Mutating a minibinder against a VOC family virulence protein

The target is a VOC family virulence protein from Sutterellaceae.

Target sequence: MDKLFSLQSLDHFVLTTAQPNEMEAFYSKLGFEVRKDGARYEILAPAFKINLHIKGHELEPKAVLAEPGTGDFCIEISTDKSLQKIEEELRIQGLNVVSCPVERHGRRGTMTSIYLRDPDKNLVELALYPRSSNKR

Starting binder sequence: SEEEREREQSAAGSKYLLNRILNGDADATPERMDSYIANVRRGYKDAPEATIQELISLAEAVKRKLEAQQ

Structure prediction before any mutation:
């Protein structure tokens, strides 16, 4: 018996919020599609989603510390624009850009990141790999 | 505090961008300044009111300059 299963990809994760409309507005500006389903929001990306749960209306089981502002995650982006142009656009939309540019070591090597705070103060990182990154 | 320093850094970056637009070193439209003004309070809701008003006043000055160039 070799292995029980093969890991594929992250399907989704949960954020807890007390301000779902503000969270919707923020993630829509980043290019997510946001769908409301009763007391929950789905924040859709091409390959994963964020389930946004409203504090006080969570389903069990839940994270032990299911509180607003506990998120810290990175989303890889691709673009034909410069990082400076992206930063300028995010700031013009009124978003809270807290650091840019920042060099980080990501899953595929060195990447350059923009850090934002969403309305719940979760740390949101957008990362761009060099155009000629080796995929081997 | 670390939270205060982070807010000051974020606001300073936004002021830097608005001043670049005002000086002709970056591009924008009056409509983009309207969008900024409409959303900046949400983006900086935990900042001191004086900071928010400074950003809004600067964006309004930028908008007026861009309109005069049309």
């Amino acid at each position: 018996m070799d292995k029980l299963f093969s890991l594929q990809s992250l399907d989704h994760f949960v954020l807890t919020t007390a301000q779902p409309n503000e969270m919707e507005a923020f993630y829509s500006k980043l290019g997510f599609e946001v769908r409301k389903d009763g007391a929950r929001y789905e924040i859709l990306a091409p390959a994963f989603k964020i389930n946004l749960h409203i504090k006080g209306h969570e389903l069990e089981p839940k994270a032990v510390l299911a509180e607003p502002g506990t998120g810290d995650f990175c989303i890889e982006i691709s673009t034909d624009k410069s990082l400076q142009k992206i930063e300028e656009e995010l700031r013009i939309q009124g978003l809270n850009v807290v650091s840019c540019p920042v060099e980080r070591h990501g899953r595929r090597g060195t990447m350059t990141s923009i850090y934002l705070r969403d309305p719940d103060k979760n740390l949101v990182e957008l990362a761009l790999y060099p155009r000629s990154s080796n995929k081997r | 505090s670390e939270e205060e320093r982070e807010r000051e850094q974020s606001a300073a970056g936004s002021k830097y961008l608005l001043n670049r637009i005002l000086n002709g070193d970056a591009d924008a439209t009056p409509e983009r300044m309207d969008s900024y003004i409409a959303n900046v309070r949400r983006g900086y809701k935990d900042a001191p009111e004086a900071t928010i008003q400074e950003l809004i006043s600067l964006a309004e000055a930028v908008k007026r300059k861009l309109e005069a160039q049309q």

Every structure and every effect on binding described here is computed, not measured.

Problem 1. The starting design is the first reference, meaning the best design so far. What would you expect if R20H were applied to it?

Solution. Expect much weaker binding. In the reference, Arg20 on the binder's first helix forms a salt bridge with target Glu88. Histidine is shorter and mostly uncharged, so it probably cannot maintain that pairing, and the variant cannot be placed reliably on the target. The mutation is dropped.

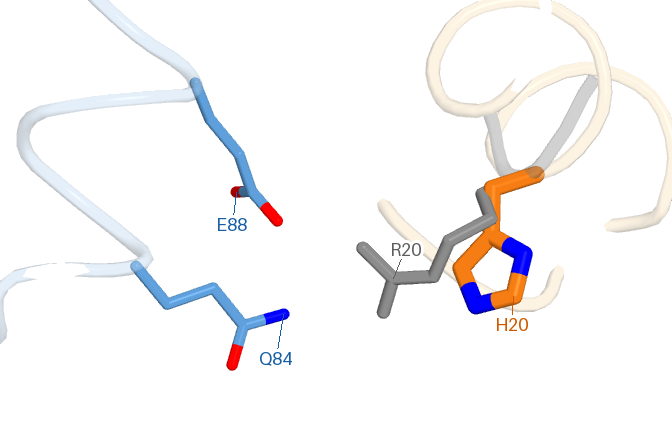
R20H overlaid on the reference pose near target Gln84 and Glu88, with the old side chain gray, the new one orange and target residues blue. Throughout, dashed lines are the polar contacts of just the one model drawn; a bond that most other predictions lack is treated as absent in the text.

Problem 2. Is S14E an upgrade over the reference for binding?

Solution. No, it is predicted to be a large downgrade, and the reference stands. Binder Ser14, on the first helix, only grazes target Arg91. Glutamate might seem a natural partner for arginine, yet no dependable binding mode emerges. The longer, charged side chain may simply not fit here.

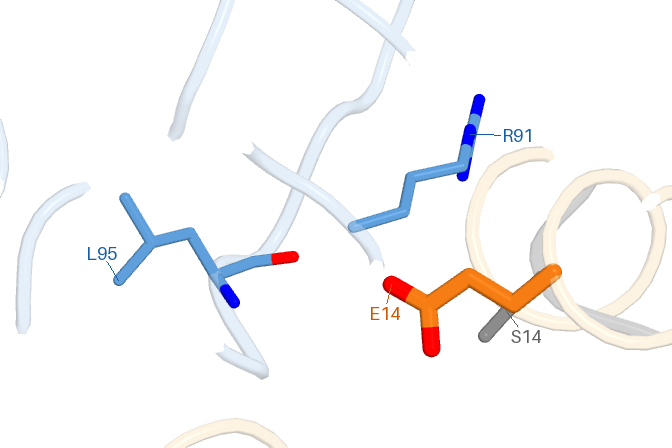
S14E overlaid on the reference pose, with target Arg91 and Leu95.

Problem 3. By your best estimate, does E3S/E6D/R42P strengthen, weaken or preserve binding?

Solution. It weakens binding greatly, by this prediction, and is discarded. On the binder's first helix, Glu3 forms a salt bridge with target Lys121, while Glu6 pairs with target Arg117 and lies against Val98. Binder Arg42, on the second helix, rests against target Glu22. The variant's placement is uncertain. Shorter side chains could break the bridges and proline could distort the helix, but this step cannot separate those effects.

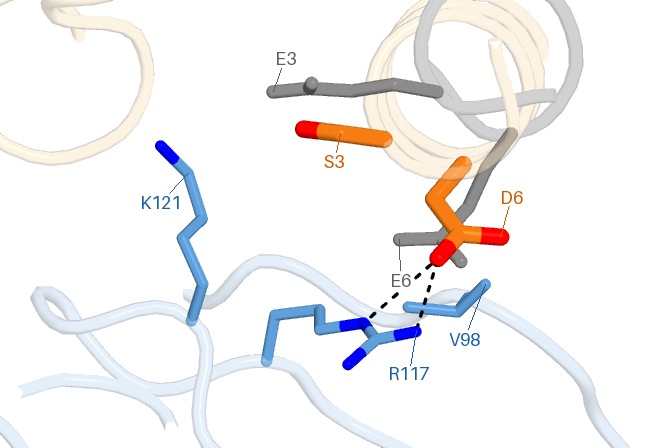
E6D and E3S, with target Val98, Arg117 and Lys121.

Problem 4. Does S35T favour binding or disfavour it?

Solution. It favours binding in the model. Ser35, on the binder's second helix, has no lasting target contact, whereas Thr35 sits against target Ile92. The extra methyl group plausibly suits that hydrophobic side chain. Nearby, binder Tyr36 gains a backbone-to-backbone hydrogen bond with target Ile92 but leaves Gly94, and binder Asn39 meets target Gln93. S35T enters the reference.

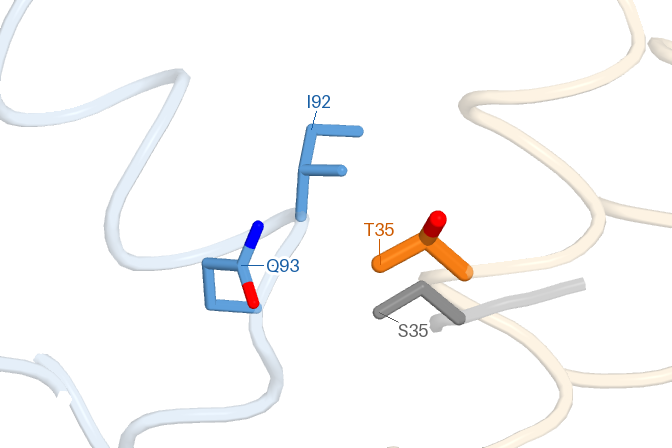
S35T, with target Ile92 and Gln93.

Problem 5. Assess whether the S10K variant is likely to gain or lose affinity.

Solution. It is predicted to lose a great deal, so serine stays. Ser10, on the binder's first helix, hydrogen-bonds to target Asn96 and the backbone of Val97, while its own backbone bonds to target Arg91. With lysine, no convincing complex appears, suggesting that a long side chain cannot fit this close polar network.

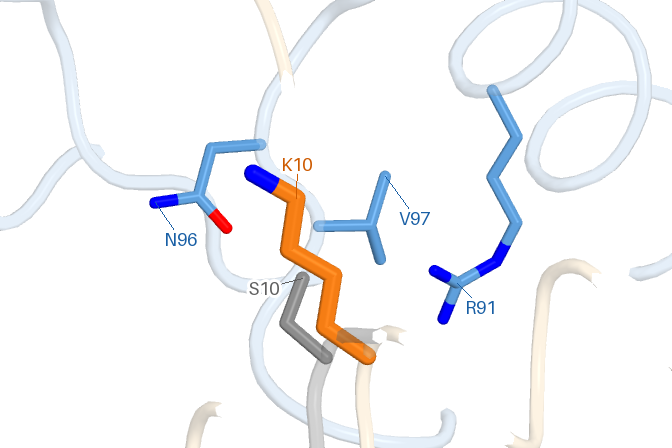
S10K, with target Arg91, Asn96 and Val97.

Problem 6. Weaker or stronger: the binder with S10Y?

Solution. Much weaker, as computed, and the reference is unchanged. Tyrosine keeps a hydroxyl group but carries it at the far end of a bulky ring, probably out of position for serine's bonds to target Asn96 and Val97. The variant has no well-defined position on the target.

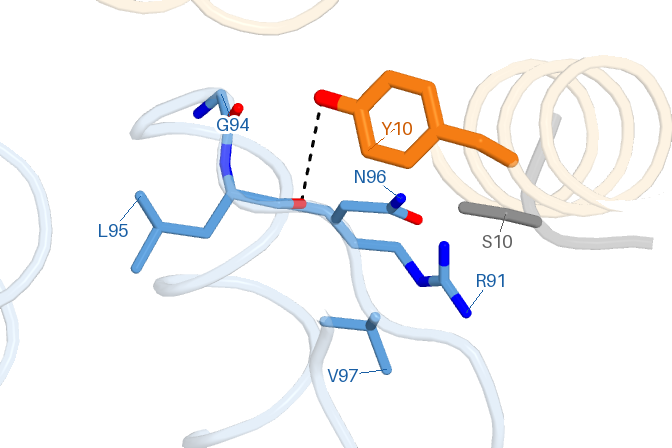
S10Y, with target Arg91, Gly94, Leu95, Asn96 and Val97.

Problem 7. What would you expect if S10D/G13Y/D46E were applied to the binder?

Solution. Expect far weaker binding. Besides replacing binder Ser10, this step adds bulk at Gly13, which skims target Arg91 from the first helix. It also lengthens binder Asp46, a loop residue that forms a salt bridge with target Lys121. The resulting complex is too uncertain to interpret, and no single mutation can be blamed. None is kept.

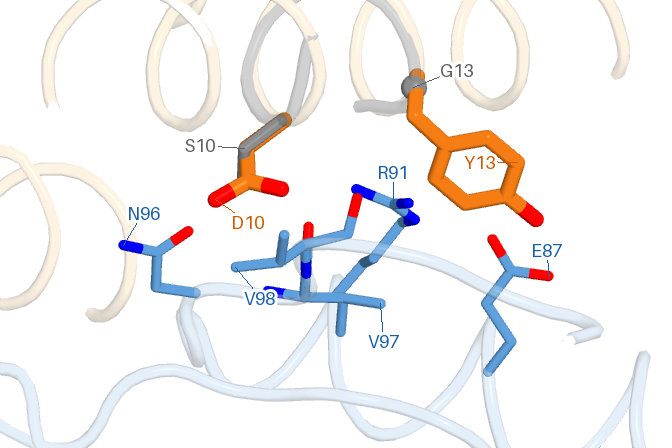
S10D and G13Y overlaid on the reference pose, with target Glu87, Arg91, Asn96, Val97 and Val98.

Problem 8. Is N19Q/Y36F/R42Q an upgrade over the reference?

Solution. Yes, it is a predicted upgrade, and all three mutations carry forward. Binder Phe36 retains tyrosine's contacts with target Arg91 and Ile92, including the backbone hydrogen bond, so the hydroxyl appears dispensable. Binder Gln42 still touches target Glu22 but lacks the salt bridge Arg42 makes in the reference. Position 19, on the first helix, has no steady contact either way. Elsewhere, binder Ser14 gains a hydrogen bond to target Arg91, and binder Lys45 gains one to the backbone of target Pro119. Which mutation is responsible remains open.

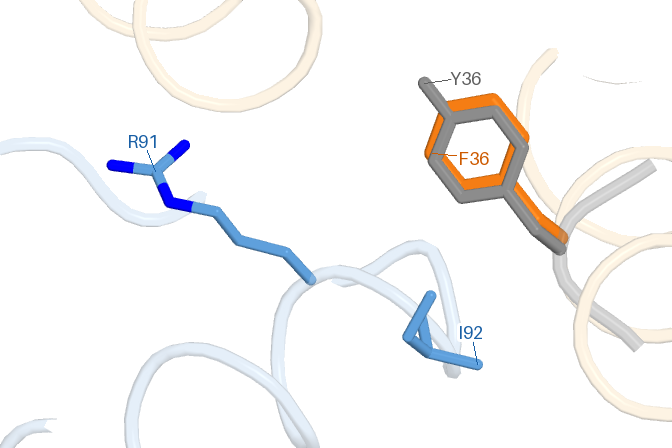
Y36F, with target Arg91 and Ile92.

Problem 9. Would you estimate that F36S strengthens, weakens or preserves binding?

Solution. It weakens binding sharply, by the computed estimate, so Phe36 stays. The binder's ring lies against target Arg91 and Ile92, whereas serine only brushes Ile92 and loses the backbone hydrogen bond. Binder Thr35 also parts from target Gln93, and binder Lys45 switches from target Pro119 to Gln19. A large nonpolar surface seems necessary to cover this part of the target helix.

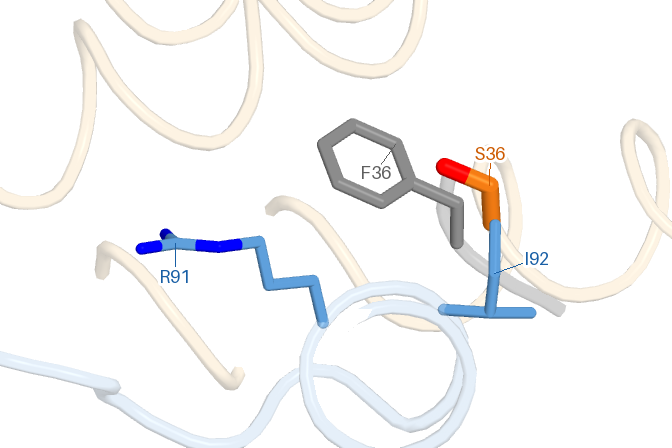
F36S, with target Arg91 and Ile92.

Problem 10. Does A50E favour binding or disfavour it?

Solution. Neither, it seems: predicted binding is about the same. Position 50 lies on the binder's third helix, and neither alanine nor glutamate holds a target contact there, which may explain why the added charge matters little. The reference keeps Ala50.

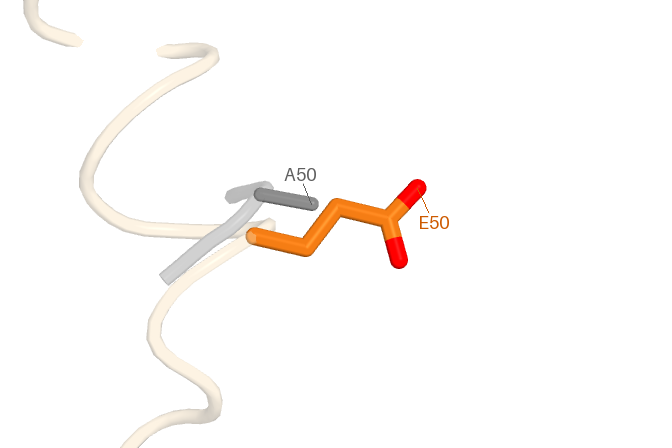
A50E, with no target residue close enough to be drawn.

Problem 11. Assess whether the L55M variant is likely to gain or lose affinity.

Solution. It is predicted to gain affinity and becomes the reference. Neither leucine nor methionine at this third-helix position makes steady contact with the target, so direct contacts do not explain the result. Elsewhere, binder Tyr44 settles against target Asn96, binder Lys45 trades its hydrogen bond with target Pro119 for one with Gln19, and binder Asn39 leaves target Gln93. A small rearrangement of the binder's helices is one possible cause.

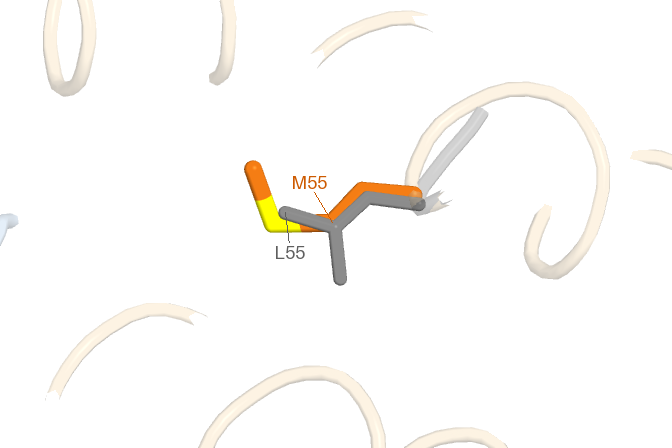
L55M, with no target residue near enough to appear.

Problem 12. Weaker or stronger: the binder with G13Y alone?

Solution. Weaker, in the prediction, so glycine stays. Tyrosine leans against target Arg91, which glycine hardly reaches. Binder Phe36 also gains contact with target Gly94, and binder Asn39 bonds to the backbone of target Gln93. However, binder Ser14 loses its hydrogen bond to Arg91. The ring may disturb that arginine's position, at a cost the added contacts do not repay.

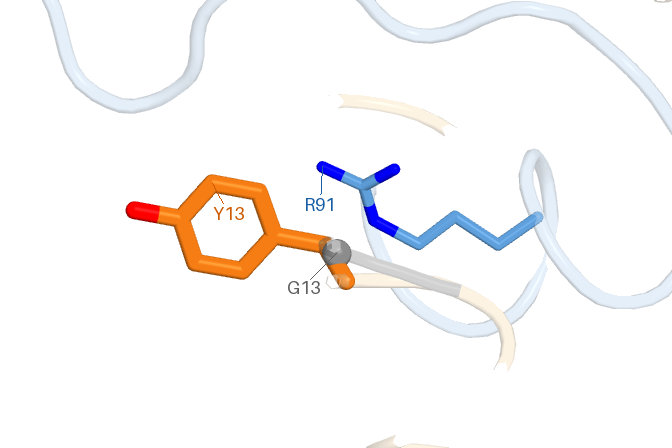
G13Y, with target Arg91.

Problem 13. What would you expect from applying M33W/N39L/Y44Q to the binder?

Solution. Expect much weaker binding, leaving the reference as it is. All three positions lie on the binder's second helix: Met33 lightly touches target Ile92, Asn39 hydrogen-bonds to target Lys29, and Tyr44 rests on target Asn96. The variant yields no trustworthy complex. Tryptophan may crowd the interface, leucine's side chain cannot hydrogen-bond, and glutamine lacks the aromatic face, but their shares of the loss are unknown.

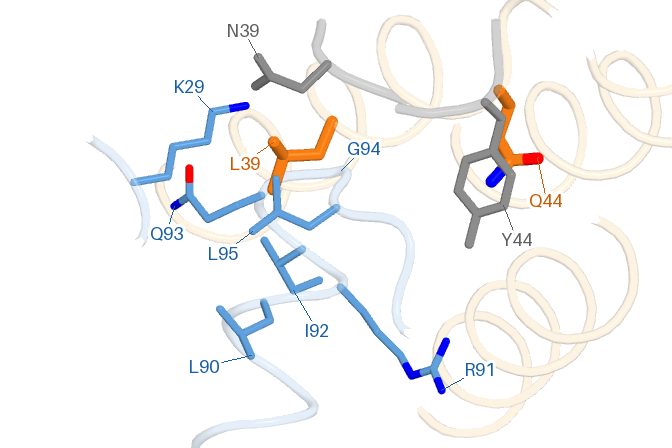
Y44Q and N39L overlaid on the reference pose, with target residues including Lys29, Ile92 and Gln93.

Problem 14. Is L17R/F36L/D46E an upgrade over the reference?

Solution. No, it is a large predicted downgrade and is set aside. Binder Leu17, on the first helix, nestles against target Glu88 and Ile92, close to Arg91. Arginine there would bring positive charge to a partly nonpolar patch beside another arginine. F36L removes the ring covering target Arg91 and Ile92, and D46E lengthens the partner of target Lys121. Any of these could contribute, and the variant's placement is unresolved.

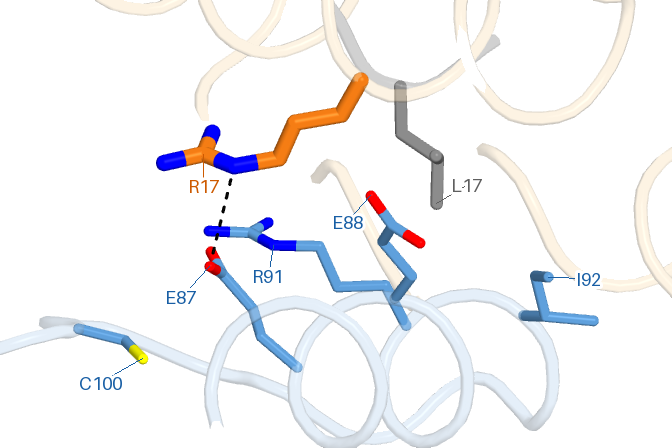
L17R, with target Glu87, Glu88, Arg91, Ile92 and Cys100.

Problem 15. What is your best estimate: does S10F strengthen, weaken or preserve binding?

Solution. It weakens predicted binding greatly and is rejected. Phenylalanine lies against target Leu95 and Asn96 but gives up the hydrogen bonds to Arg91, Asn96 and Val97. Along the same helix, binder Glu3 loses target Lys121, Glu6 loses target Val98, and Ser14 loses its bond to target Arg91. New contacts from binder Thr35 and Asn39 to target Ile92 and Gln93 do not compensate. Together with the lysine and tyrosine variants, this suggests that the site needs both small size and hydrogen bonding.

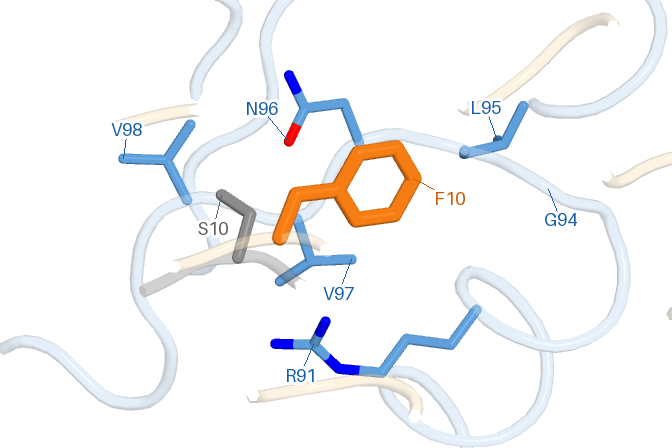
S10F, with target residues including Arg91, Leu95, Asn96 and Val97.

Problem 16. Does R7Y/Y16S favour binding or disfavour it?

Solution. It favours binding, as modelled, and both first-helix mutations are kept. Binder Arg7 holds a positive charge close to target Lys121, whereas neutral Tyr7 just skims Lys121 and Asn96. Position 16 has no persistent target contact before or after. Binder Gln9 gains a hydrogen bond to the backbone of target Val98, and binder Thr35 regains contact with target Ile92. Relief of charge repulsion is a reasonable explanation, though neither mutation is tested alone.

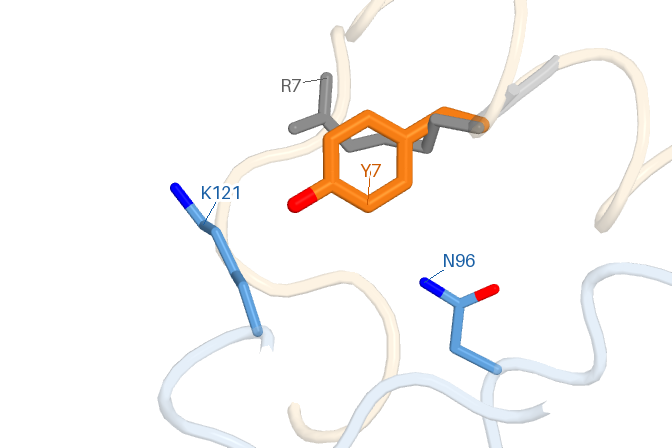
R7Y, with target Asn96 and Lys121.

The best design overall carries R7Y/Y16S/N19Q/S35T/Y36F/R42Q/L55M. It is predicted to bind far better than the starting design, with a confidently modelled interface.

Final binder sequence: SEEEREYEQSAAGSKSLLQRILNGDADATPERMDTFIANVRQGYKDAPEATIQEMISLAEAVKRKLEAQQ

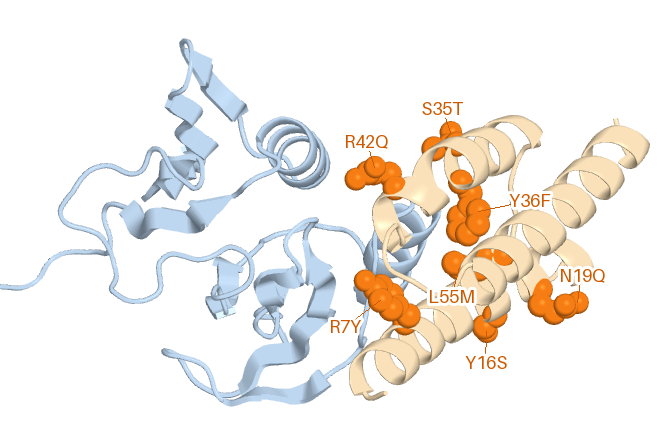
The whole final complex, with the target pale blue, the binder pale orange and the side chains that differ from the start as orange spheres.

Against this target, the predictions favour a binder that covers target Ile92 with nonpolar groups and hydrogen-bonds to the loop that follows it. Binder Leu17, Thr35 and an aromatic ring at position 36 supply the cover. Binder Ser10 bonds to target Asn96 and Val97, supported by Gln9 at target Val98 and Ser99 and by Tyr44 against Asn96. Beside target Arg91, the small binder residues Gly13 and Ser14 are preferred.

Around this centre, the favoured designs keep complementary charges: binder Glu3 and Asp46 face target Lys121, binder Glu6 faces target Arg117, and binder Arg20 and Arg32 face target Glu88 and Glu89. Binder Asn39 and Lys45 add hydrogen bonds to target Lys29 and Gln19. Of these outer positions, only Arg20 is tested alone, so the case for the others is less direct.

The predictions argue against larger side chains at binder positions 10, 13 and 14, against shrinking Phe36 and against shortening Arg20. More tentatively, they discourage positive charge near target Lys121. Positions away from the interface can still matter, as the predicted preference for binder Met55 shows.